# A nanobody against a Syntrophomonadaceae nucleic acid-binding protein

## The starting design and how it sat

The target was a nucleic acid-binding protein from Syntrophomonadaceae, and the sequence used may have been only one domain of it. The binder was a nanobody of 119 residues. Structures and effects on binding alike were computed, not measured at the bench. Both chains were numbered sequentially, from the first residue shown.

Target: MFNYNEFYWQKINKNELFMQYCSPCKCFVFYPRERCPHCLKSTLEWKKMSGKGRIYSYTTVHVSSLPDFDNKTPYIYAIVELDEGPRMPTNIYNCSPETVSVDMPVKLDFIERNDKKLPIFVPFFELEK

Starting nanobody: QVQLVESGGGLVQAGGTLKLSCAASGSISSFSKMAWYRQAPGKQRELVASITSRGRIDYADSVKGRFTISKDNAENTLYLRMNSLKPEDTAVYYCKANKHRGDLLFEYWGQGTQVTVSS

Computed backbone of the complex, before any changes:
């Protein structure tokens, strides 16, 4: 059986983010699948994403304070809207809960967890020239 | 279903001004993002300017300070005011709109309008 998730994760391991696109429907699909969920045809093609985007929505997940746990920062869970337009769930790193905001510019980065690379996003501010 | 129709293109002398319009057949308040793209002969289509439903605006470096994107939700129209036009701005200009439906992002494109800047 063909595993469409395998292509996605192989690219993540090479620090690349891909999403599927249906040319007849002119739509992106985030979750890897065999057929376009709109037209139900086998029309999906993999497109490399720029890795740039903006925070669409977020929530701060606070960690309960326990003895000896004071160096752990809260996690920011977010939906990021990529410059190409698709949205994806992710975590925001290198950003304090006090500075995170909707529409904040972010860029793709990667962390390792359980011997597997995961896509995450960090603040990114493009300098005006 | 969504139709985008560009207008306002034409022939203009270098240094001149044009204002492009993109009329939508439906409410533009439902689009998460609208944008202008352009394609010169023999080149890839490139982003010129974009505006999100929340009002975030981005410009290509080559047009910053010269072009202004704006929209009018009441008239369902996207605009591009182009000042200080250069021969390098010669291209077909396309209107694009993005709409989310669940986990899907739909893209809608206009047919384009020609802008020609003579030296």
């Amino acid at each position: 059986m063909f595993n469409y998730n395998e292509f996605y994760w192989q690219k993540i391991n090479k620090n690349e983010l891909f999403m599927q696109y249906c040319s007849p429907c002119k739509c992106f699909v985030f979750y890897p699948r065999e057929r376009c969920p709109h037209c139900l045809k086998s029309t999906l093609e993999w497109k490399k994403m720029s890795g740039k985007g903006r925070i669409y929505s977020y929530t701060t997940v606070h960690v309960s304070s326990l003895p000896d746990f004071d160096n752990k920062t809260p996690y920011i869970y977010a939906i990021v809207e990529l410059d190409e337009g698709p949205r994806m769930p992710t975590n925001i790193y290198n950003c304090s809960p006090e500075t995170v905001s909707v529409d904040m510019p972010v860029k793709l980065d990667f962390i390792e967890r359980n011997d597997k690379k995961l896509p995450i996003f960090v603040p990114f501010f493009e300098l005006e020239k | 279903q969504v139709q985008l129709v560009e207008s306002g293109g034409g022939l203009v002398q270098a240094g001149g001004t044009l204002k492009l319009s993109c009329a939508a057949s439906g409410s533009i308040s439902s689009f998460s993002k609208m944008a202008w793209y352009r394609q010169a002969p023999g080149k890839q289509r490139e982003l010129v300017a974009s505006i999100t439903s929340r009002g975030r605006i981005d410009y290509a470096d080559s047009v910053k300070g010269r072009f202004t994107i704006s929209k009018d939700n009441a008239e369902n129209t996207l605009y591009l005011r182009m000042n200080s036009l250069k021969p390098e701005d010669t291209a077909v200009y396309y209107c694009k709109a993005n709409k989310h439906r669940g986990d899907l992002l739909f893209e809608y494109w206009g047919q384009g309008t020609q802008v020609t800047v003579s030296s």

The modelled nanobody lay against strands and loops of the target, using mainly its second and third binding loops, CDR2 and CDR3. In CDR2, the binder's Arg54 formed a salt bridge with the target's Asp103 and a hydrogen bond to the backbone of the target's Tyr56. The binder's Asp58 paired with the target's Arg54, while its Arg56 hydrogen-bonded to the backbone of the target's Asp103 but sat close to the like charge of the target's Arg54.

CDR3 made most of the remaining contacts. The binder's Leu105 joined the target's Phe28 backbone to backbone, and Glu107 did the same with the target's Lys26. Around these, the binder's His100, Leu104 and Phe106 lay against a surface that included the target's Val29, Pro37, His38, Pro86 and Arg87.

Each round tested one mutation on the template, the best design so far.

## CDR3 against Cys27, Tyr31 and His38

The first round placed valine in place of Phe106. In the template, the phenylalanine ring rested against the target's Cys27 and His38. Given this mutation, the variant was expected to fall far short of the template in binding the target, and the template was kept. The model did not place the variant with confidence, so no new contacts could be read. Valine is smaller and has no aromatic ring, and it probably covered Cys27 and His38 less well.

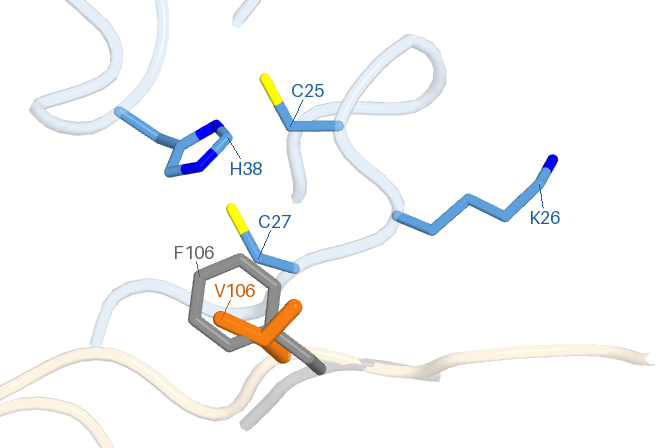
Valine (orange) in place of Phe106 (gray), with the target's Cys25, Lys26, Cys27 and His38 in blue. These views use one predicted model apiece and draw its polar contacts as dashes; the description keeps to bonds found in a majority of the models.

The second round introduced arginine in place of Asp103 of the binder, a residue that lay against the target's Tyr31. The mutation was predicted to weaken binding to the target severely, and it was not carried forward. The modelled complex was again too uncertain to yield contacts. The change reversed the side chain's charge, but the template showed no charged partner for it on the target, so the contacts did not explain the size of the loss.

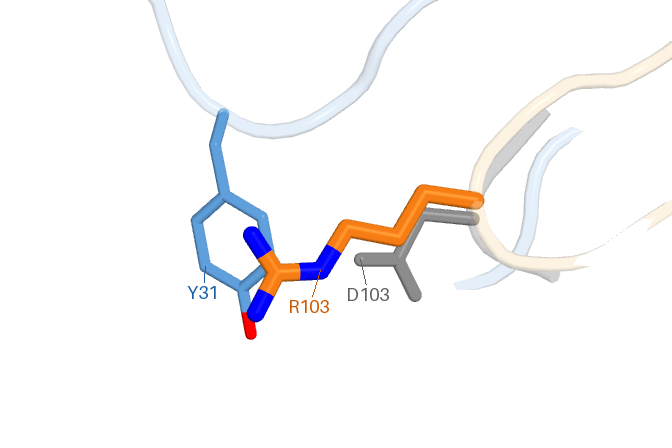
Arginine in place of the binder's Asp103, laid onto the earlier design's pose, with the target's Tyr31.

In the third round, leucine was tested in place of Arg101, which made only marginal contact with the target's His38. Following this mutation, predicted binding to the target was greatly reduced, and the template stood. No dependable placement emerged for the variant. Leucine removed a positive charge, yet so slight a contact could not account for so large an effect, and the cause was left open.

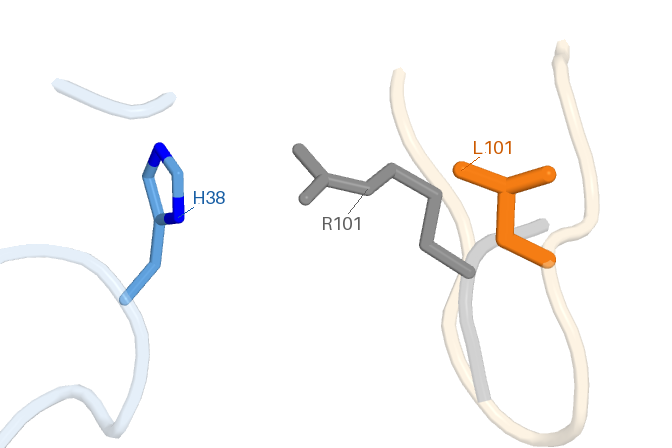
Leucine in place of Arg101, laid onto the earlier design's pose, with the target's His38.

The fourth round returned to the binder's Asp103, still lying against the target's Tyr31, and put glycine in its place. The computed change in binding was a large decrease, so aspartate was retained. The variant's position on the target could not be assigned reliably. Glycine has no side chain to offer Tyr31. Like arginine, it also removed the negative charge, but the recorded contacts did not show why that charge should matter.

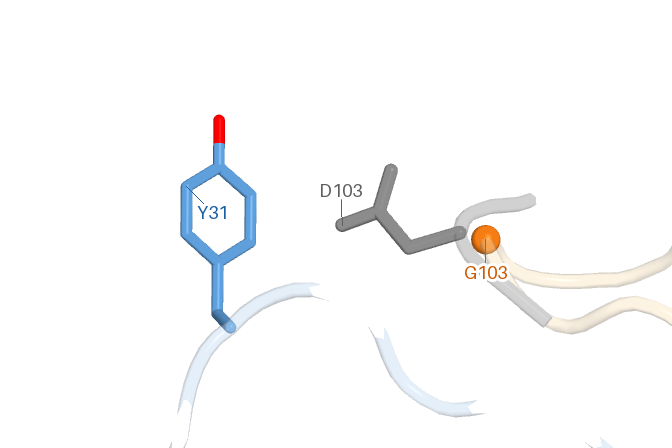
Glycine in place of the binder's Asp103, with the target's Tyr31.

The fifth round tried leucine in place of Phe106, whose ring still covered the target's Cys27 and His38. Given this mutation, the variant was expected to be a much poorer binder of the target than the template, which remained unchanged. Here too the interface was not modelled confidently. Leucine is greasy and bulkier than valine, but it is not aromatic. The two results together suggested that the flat ring, and not greasiness alone, suited this patch.

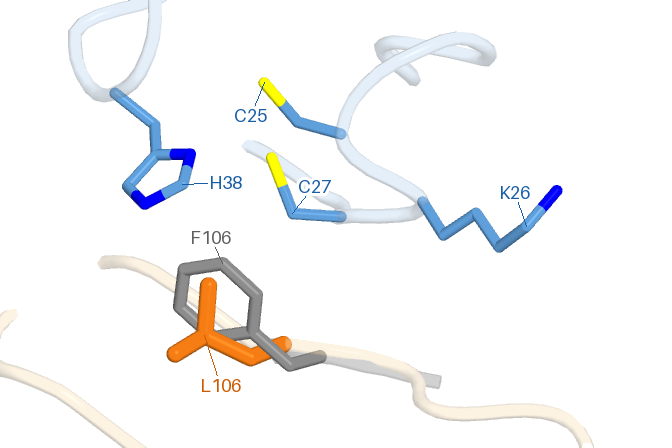
Leucine in place of Phe106, with the target's Cys25, Lys26, Cys27 and His38.

## CDR3 along Lys26, Phe28 and Arg87

In the sixth round, asparagine stood in place of Glu107. The glutamate hydrogen-bonded to the target's Tyr21, and its backbone paired with that of the target's Lys26. The mutation was predicted to weaken binding to the target by a wide margin, and glutamate stayed in the template. The variant had no trustworthy pose from which to read its contacts. Asparagine is shorter and uncharged, so it may have been less able to keep the link to Tyr21.

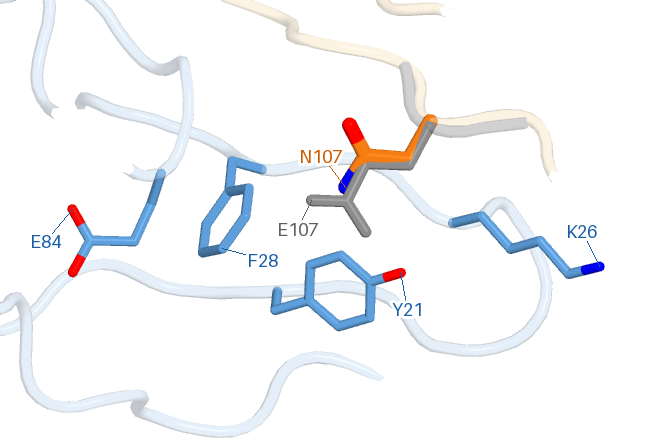
Asparagine in place of Glu107, with the target's Tyr21, Lys26, Phe28 and Glu84.

The seventh round set proline in place of Leu105. This leucine hydrogen-bonded through its backbone to the backbone of the target's Phe28, while its side chain lay against the target's Phe28, Gly85 and Pro86. Following the mutation, binding to the target was computed to be strongly reduced, and the change was dropped. The model gave no firm arrangement for the complex. Proline's ring restricts the backbone, which probably disturbed the pairing with Phe28.

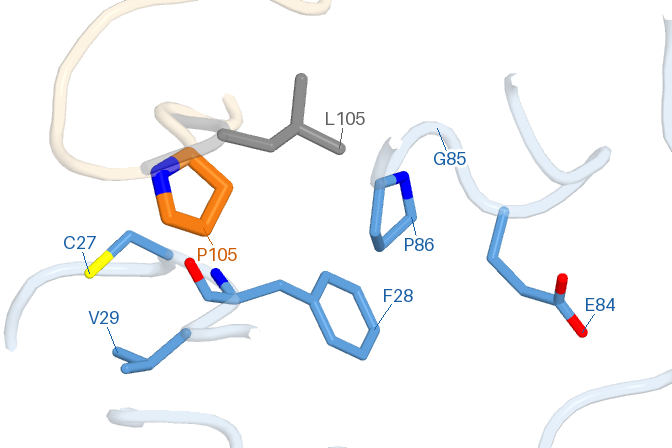
Proline in place of Leu105, laid onto the earlier design's pose, with the target's Cys27, Phe28, Val29, Glu84, Gly85 and Pro86.

The eighth round brought arginine in place of His100. The histidine hydrogen-bonded to the backbone of the target's Gly85 and to the target's Arg87, and it also lay against Pro86 and Arg87. For this mutation the predicted change in binding was a large decrease, and His100 was kept. The variant's contacts remained undetermined because its placement was uncertain. A likely reason was charge: the new arginine would have approached the target's Arg87 with the same positive sign.

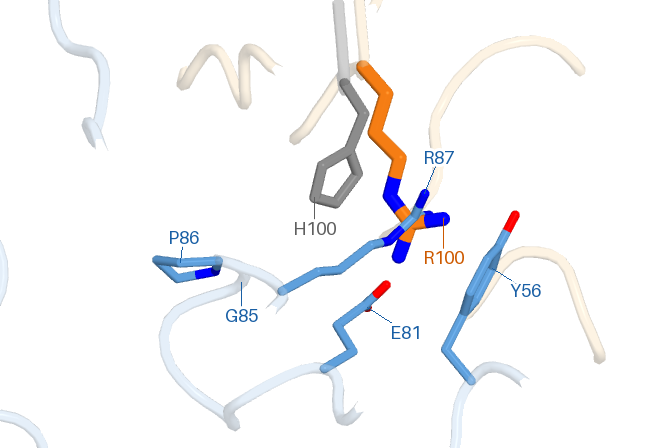
Arginine in place of His100, laid onto the earlier design's pose, with the target's Tyr56, Glu81, Gly85, Pro86 and Arg87.

The ninth round examined arginine in place of Leu105, at the same backbone pairing with the target's Phe28 and the same side-chain contacts with Phe28, Gly85 and Pro86. Given this mutation, the variant was expected to fall well below the template in binding the target, and leucine was retained. Once more, the modelling did not settle on a credible interface. A long, charged side chain was probably a poor substitute for leucine beside the nonpolar Phe28 and Pro86.

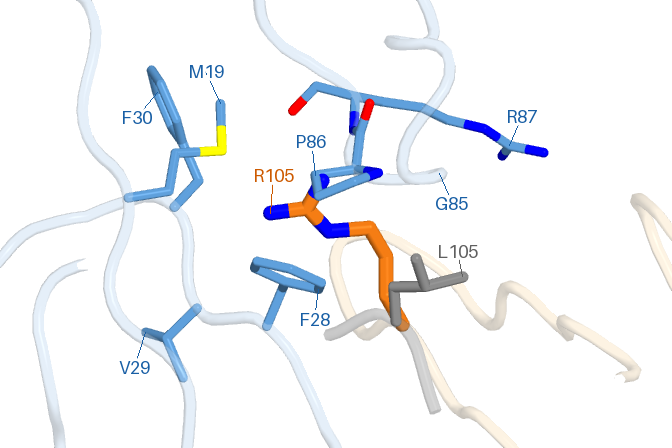
Arginine in place of Leu105, laid onto the earlier design's pose, with the target's Met19, Phe28, Val29, Phe30, Gly85, Pro86 and Arg87.

## CDR1 and position 100 near Glu81 and Arg87

The tenth round moved to CDR1, with threonine in place of Ser32, a residue that only grazed the target's Arg87. The mutation was predicted to leave binding to the target about unchanged, and serine remained in the template. Threonine touched Arg87 just as lightly. Elsewhere, the binder's Arg56 now lay against the target's Asp103. Threonine adds only a methyl group to serine's hydroxyl-bearing side chain, which was consistent with the small effect.

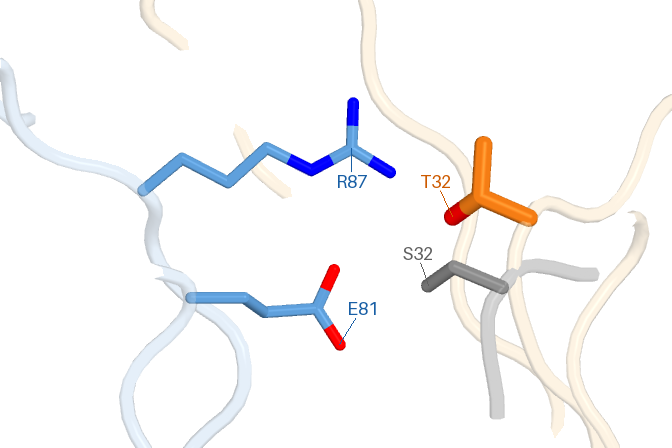
Threonine in place of Ser32, with the target's Glu81 and Arg87.

In the eleventh round, tyrosine was placed in place of His100, which still had its hydrogen bonds to the backbone of Gly85 and to Arg87 of the target, and its contacts with Pro86 and Arg87. Following this mutation, binding to the target was predicted to be enhanced, and Tyr100 entered the template. The tyrosine hydrogen-bonded to the backbone of Arg87 and lay against that residue, although the contacts with Gly85 and Pro86 were lost. The binder's Arg56 gained contact with the target's Asp103 and Leu104 with His38, while the binder's Asp103 lost Tyr31. Tyrosine is aromatic and uncharged, so it could lie over Arg87 without the repulsion suspected for arginine.

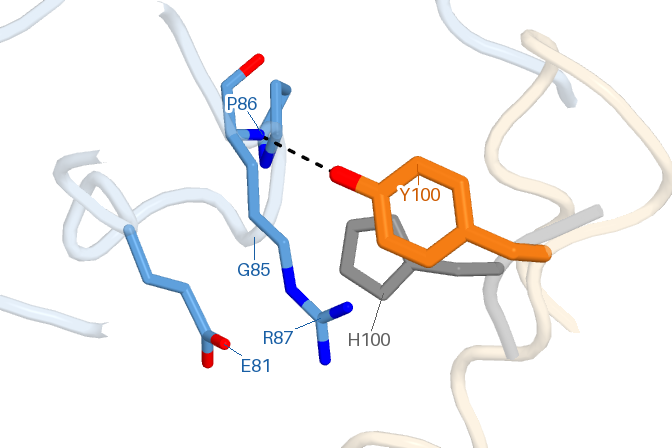
Tyrosine in place of His100, with the target's Glu81, Gly85, Pro86 and Arg87.

The twelfth round, built on the Tyr100 template, put arginine in place of Lys33. The lysine hydrogen-bonded to the backbone of the target's Asp83. The computed change in binding was an increase, and Arg33 joined Tyr100 in the template. The arginine kept the bond to the backbone of Asp83 and added a salt bridge with the target's Glu81. That extra pairing of opposite charges was the probable source of the gain.

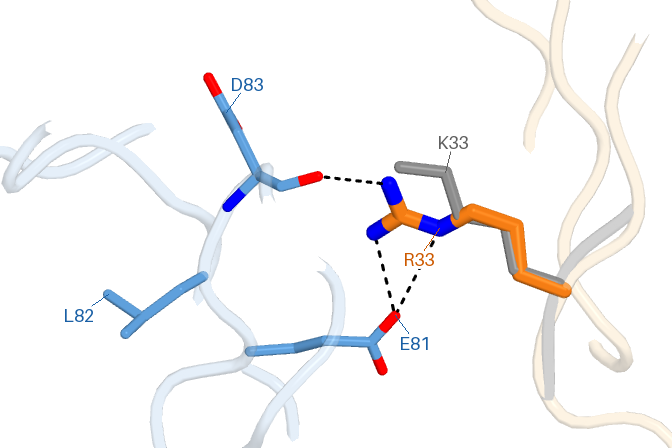
Arginine in place of Lys33, with the target's Glu81, Leu82 and Asp83.

## CDR2 and the start of CDR3

The thirteenth round tested lysine in place of the binder's Arg54. In the current template, this arginine hydrogen-bonded to the backbone of the target's Tyr56 and lay against its side chain. Given the mutation, the variant was expected to bind the target far less well than the template, so arginine was kept. Lysine showed the same recorded contacts with Tyr56 and the same positive charge. The listed interactions therefore did not explain the loss.

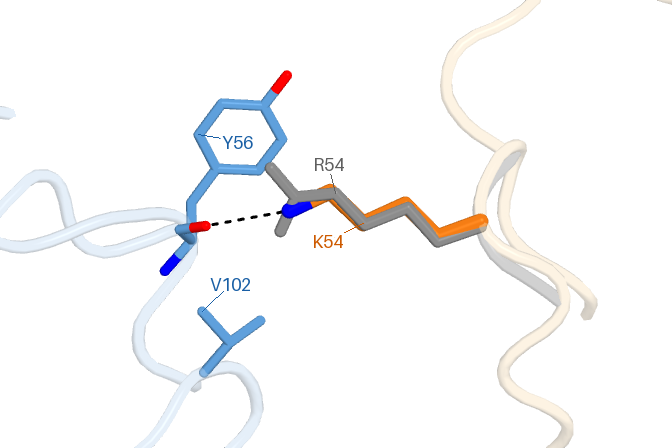
Lysine in place of the binder's Arg54, with the target's Tyr56 and Val102.

In the fourteenth round, histidine was introduced in place of Asn98, which skimmed the target's Glu84 and Gly85. The mutation was predicted to leave binding to the target nearly the same, and asparagine was retained. Histidine made the same faint contacts. The position probably sat too far toward the margin for this exchange to matter much.

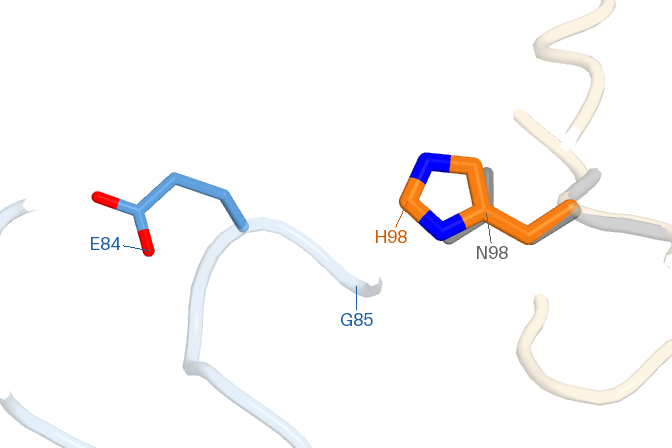
Histidine in place of Asn98, with the target's Glu84 and Gly85.

## CDR3 beside Cys27, Pro37 and His38

The fifteenth round placed glutamine in place of Phe106, whose ring covered the target's Cys27 and His38. Following this mutation, binding to the target was predicted to be much reduced, and phenylalanine stayed. The nanobody adopted a different pose, in which Gln106 hydrogen-bonded to the target's Glu128 and lay against it. Glutamine is polar and lacks an aromatic ring, so it was probably a poor match for the original patch.

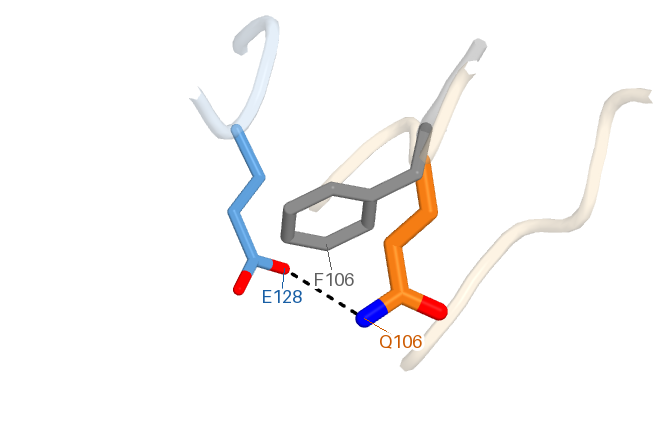
Glutamine in place of Phe106, with the old binder laid onto the new pose and the target's Glu128 shown.

The sixteenth round set tyrosine in place of Leu104, which lay against the target's Cys27, Val29, Pro37 and His38. For this mutation the predicted change in binding was a large decrease, and Leu104 was kept. Tyr104 still met Val29 and Pro37 but lost Cys27 and His38, while Tyr100 gained a hydrogen bond to the backbone of Gly85. The larger, more polar side chain probably fitted this pocket less well than leucine.

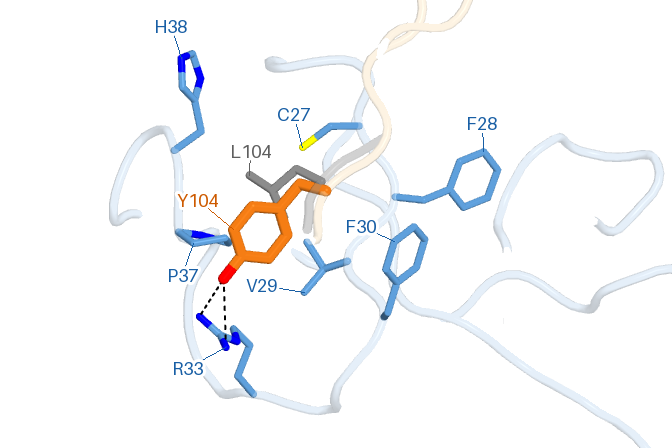
Tyrosine in place of Leu104, with the target's Cys27, Phe28, Val29, Phe30, Arg33, Pro37 and His38.

## What this target wants from a binder

The best design carried two mutations, tyrosine in place of His100 and arginine in place of Lys33. It was predicted to bind far better than the starting nanobody, though its modelled interface was only moderately confident.

Final nanobody: QVQLVESGGGLVQAGGTLKLSCAASGSISSFSRMAWYRQAPGKQRELVASITSRGRIDYADSVKGRFTISKDNAENTLYLRMNSLKPEDTAVYYCKANKYRGDLLFEYWGQGTQVTVSS

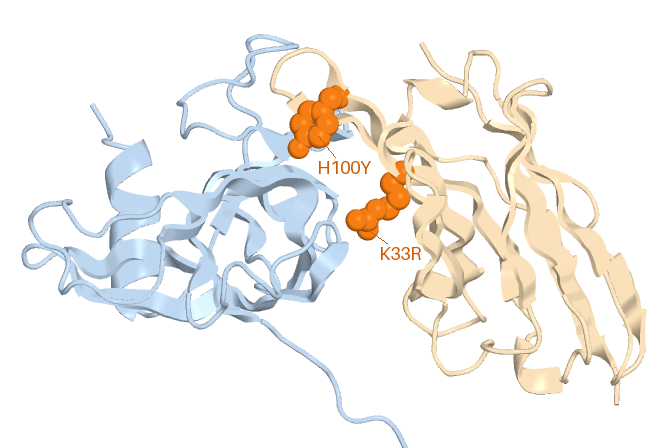
The whole final complex, with the target in pale blue, the binder in pale orange and the side chains that differ from the start as orange spheres.

The predictions favored a CDR3 that kept its greasy and aromatic core. Position 106 called for phenylalanine against the target's Cys27 and His38; valine, leucine and glutamine all fared much worse. Leucine was preferred at 105, where proline and arginine failed to hold up, and at 104, where only tyrosine was tried. Glutamate was favored over asparagine at 107, beside Tyr21 and Lys26.

Near the target's Arg87, position 100 favored an uncharged aromatic side chain able to hydrogen-bond, with tyrosine ahead of histidine and arginine far behind. Position 33 favored arginine, which could reach the acidic Glu81 while holding the backbone of Asp83. In CDR2, arginine was strongly preferred to lysine at 54, for reasons the contacts did not reveal. The binder's Asp58 paired with the target's Arg54 but was never varied.

The predictions also advised against replacing the binder's Asp103 with arginine or glycine, or Arg101 with leucine, although the contacts explained neither preference. Positions 32 and 98 tolerated the single, modest exchange tried at each.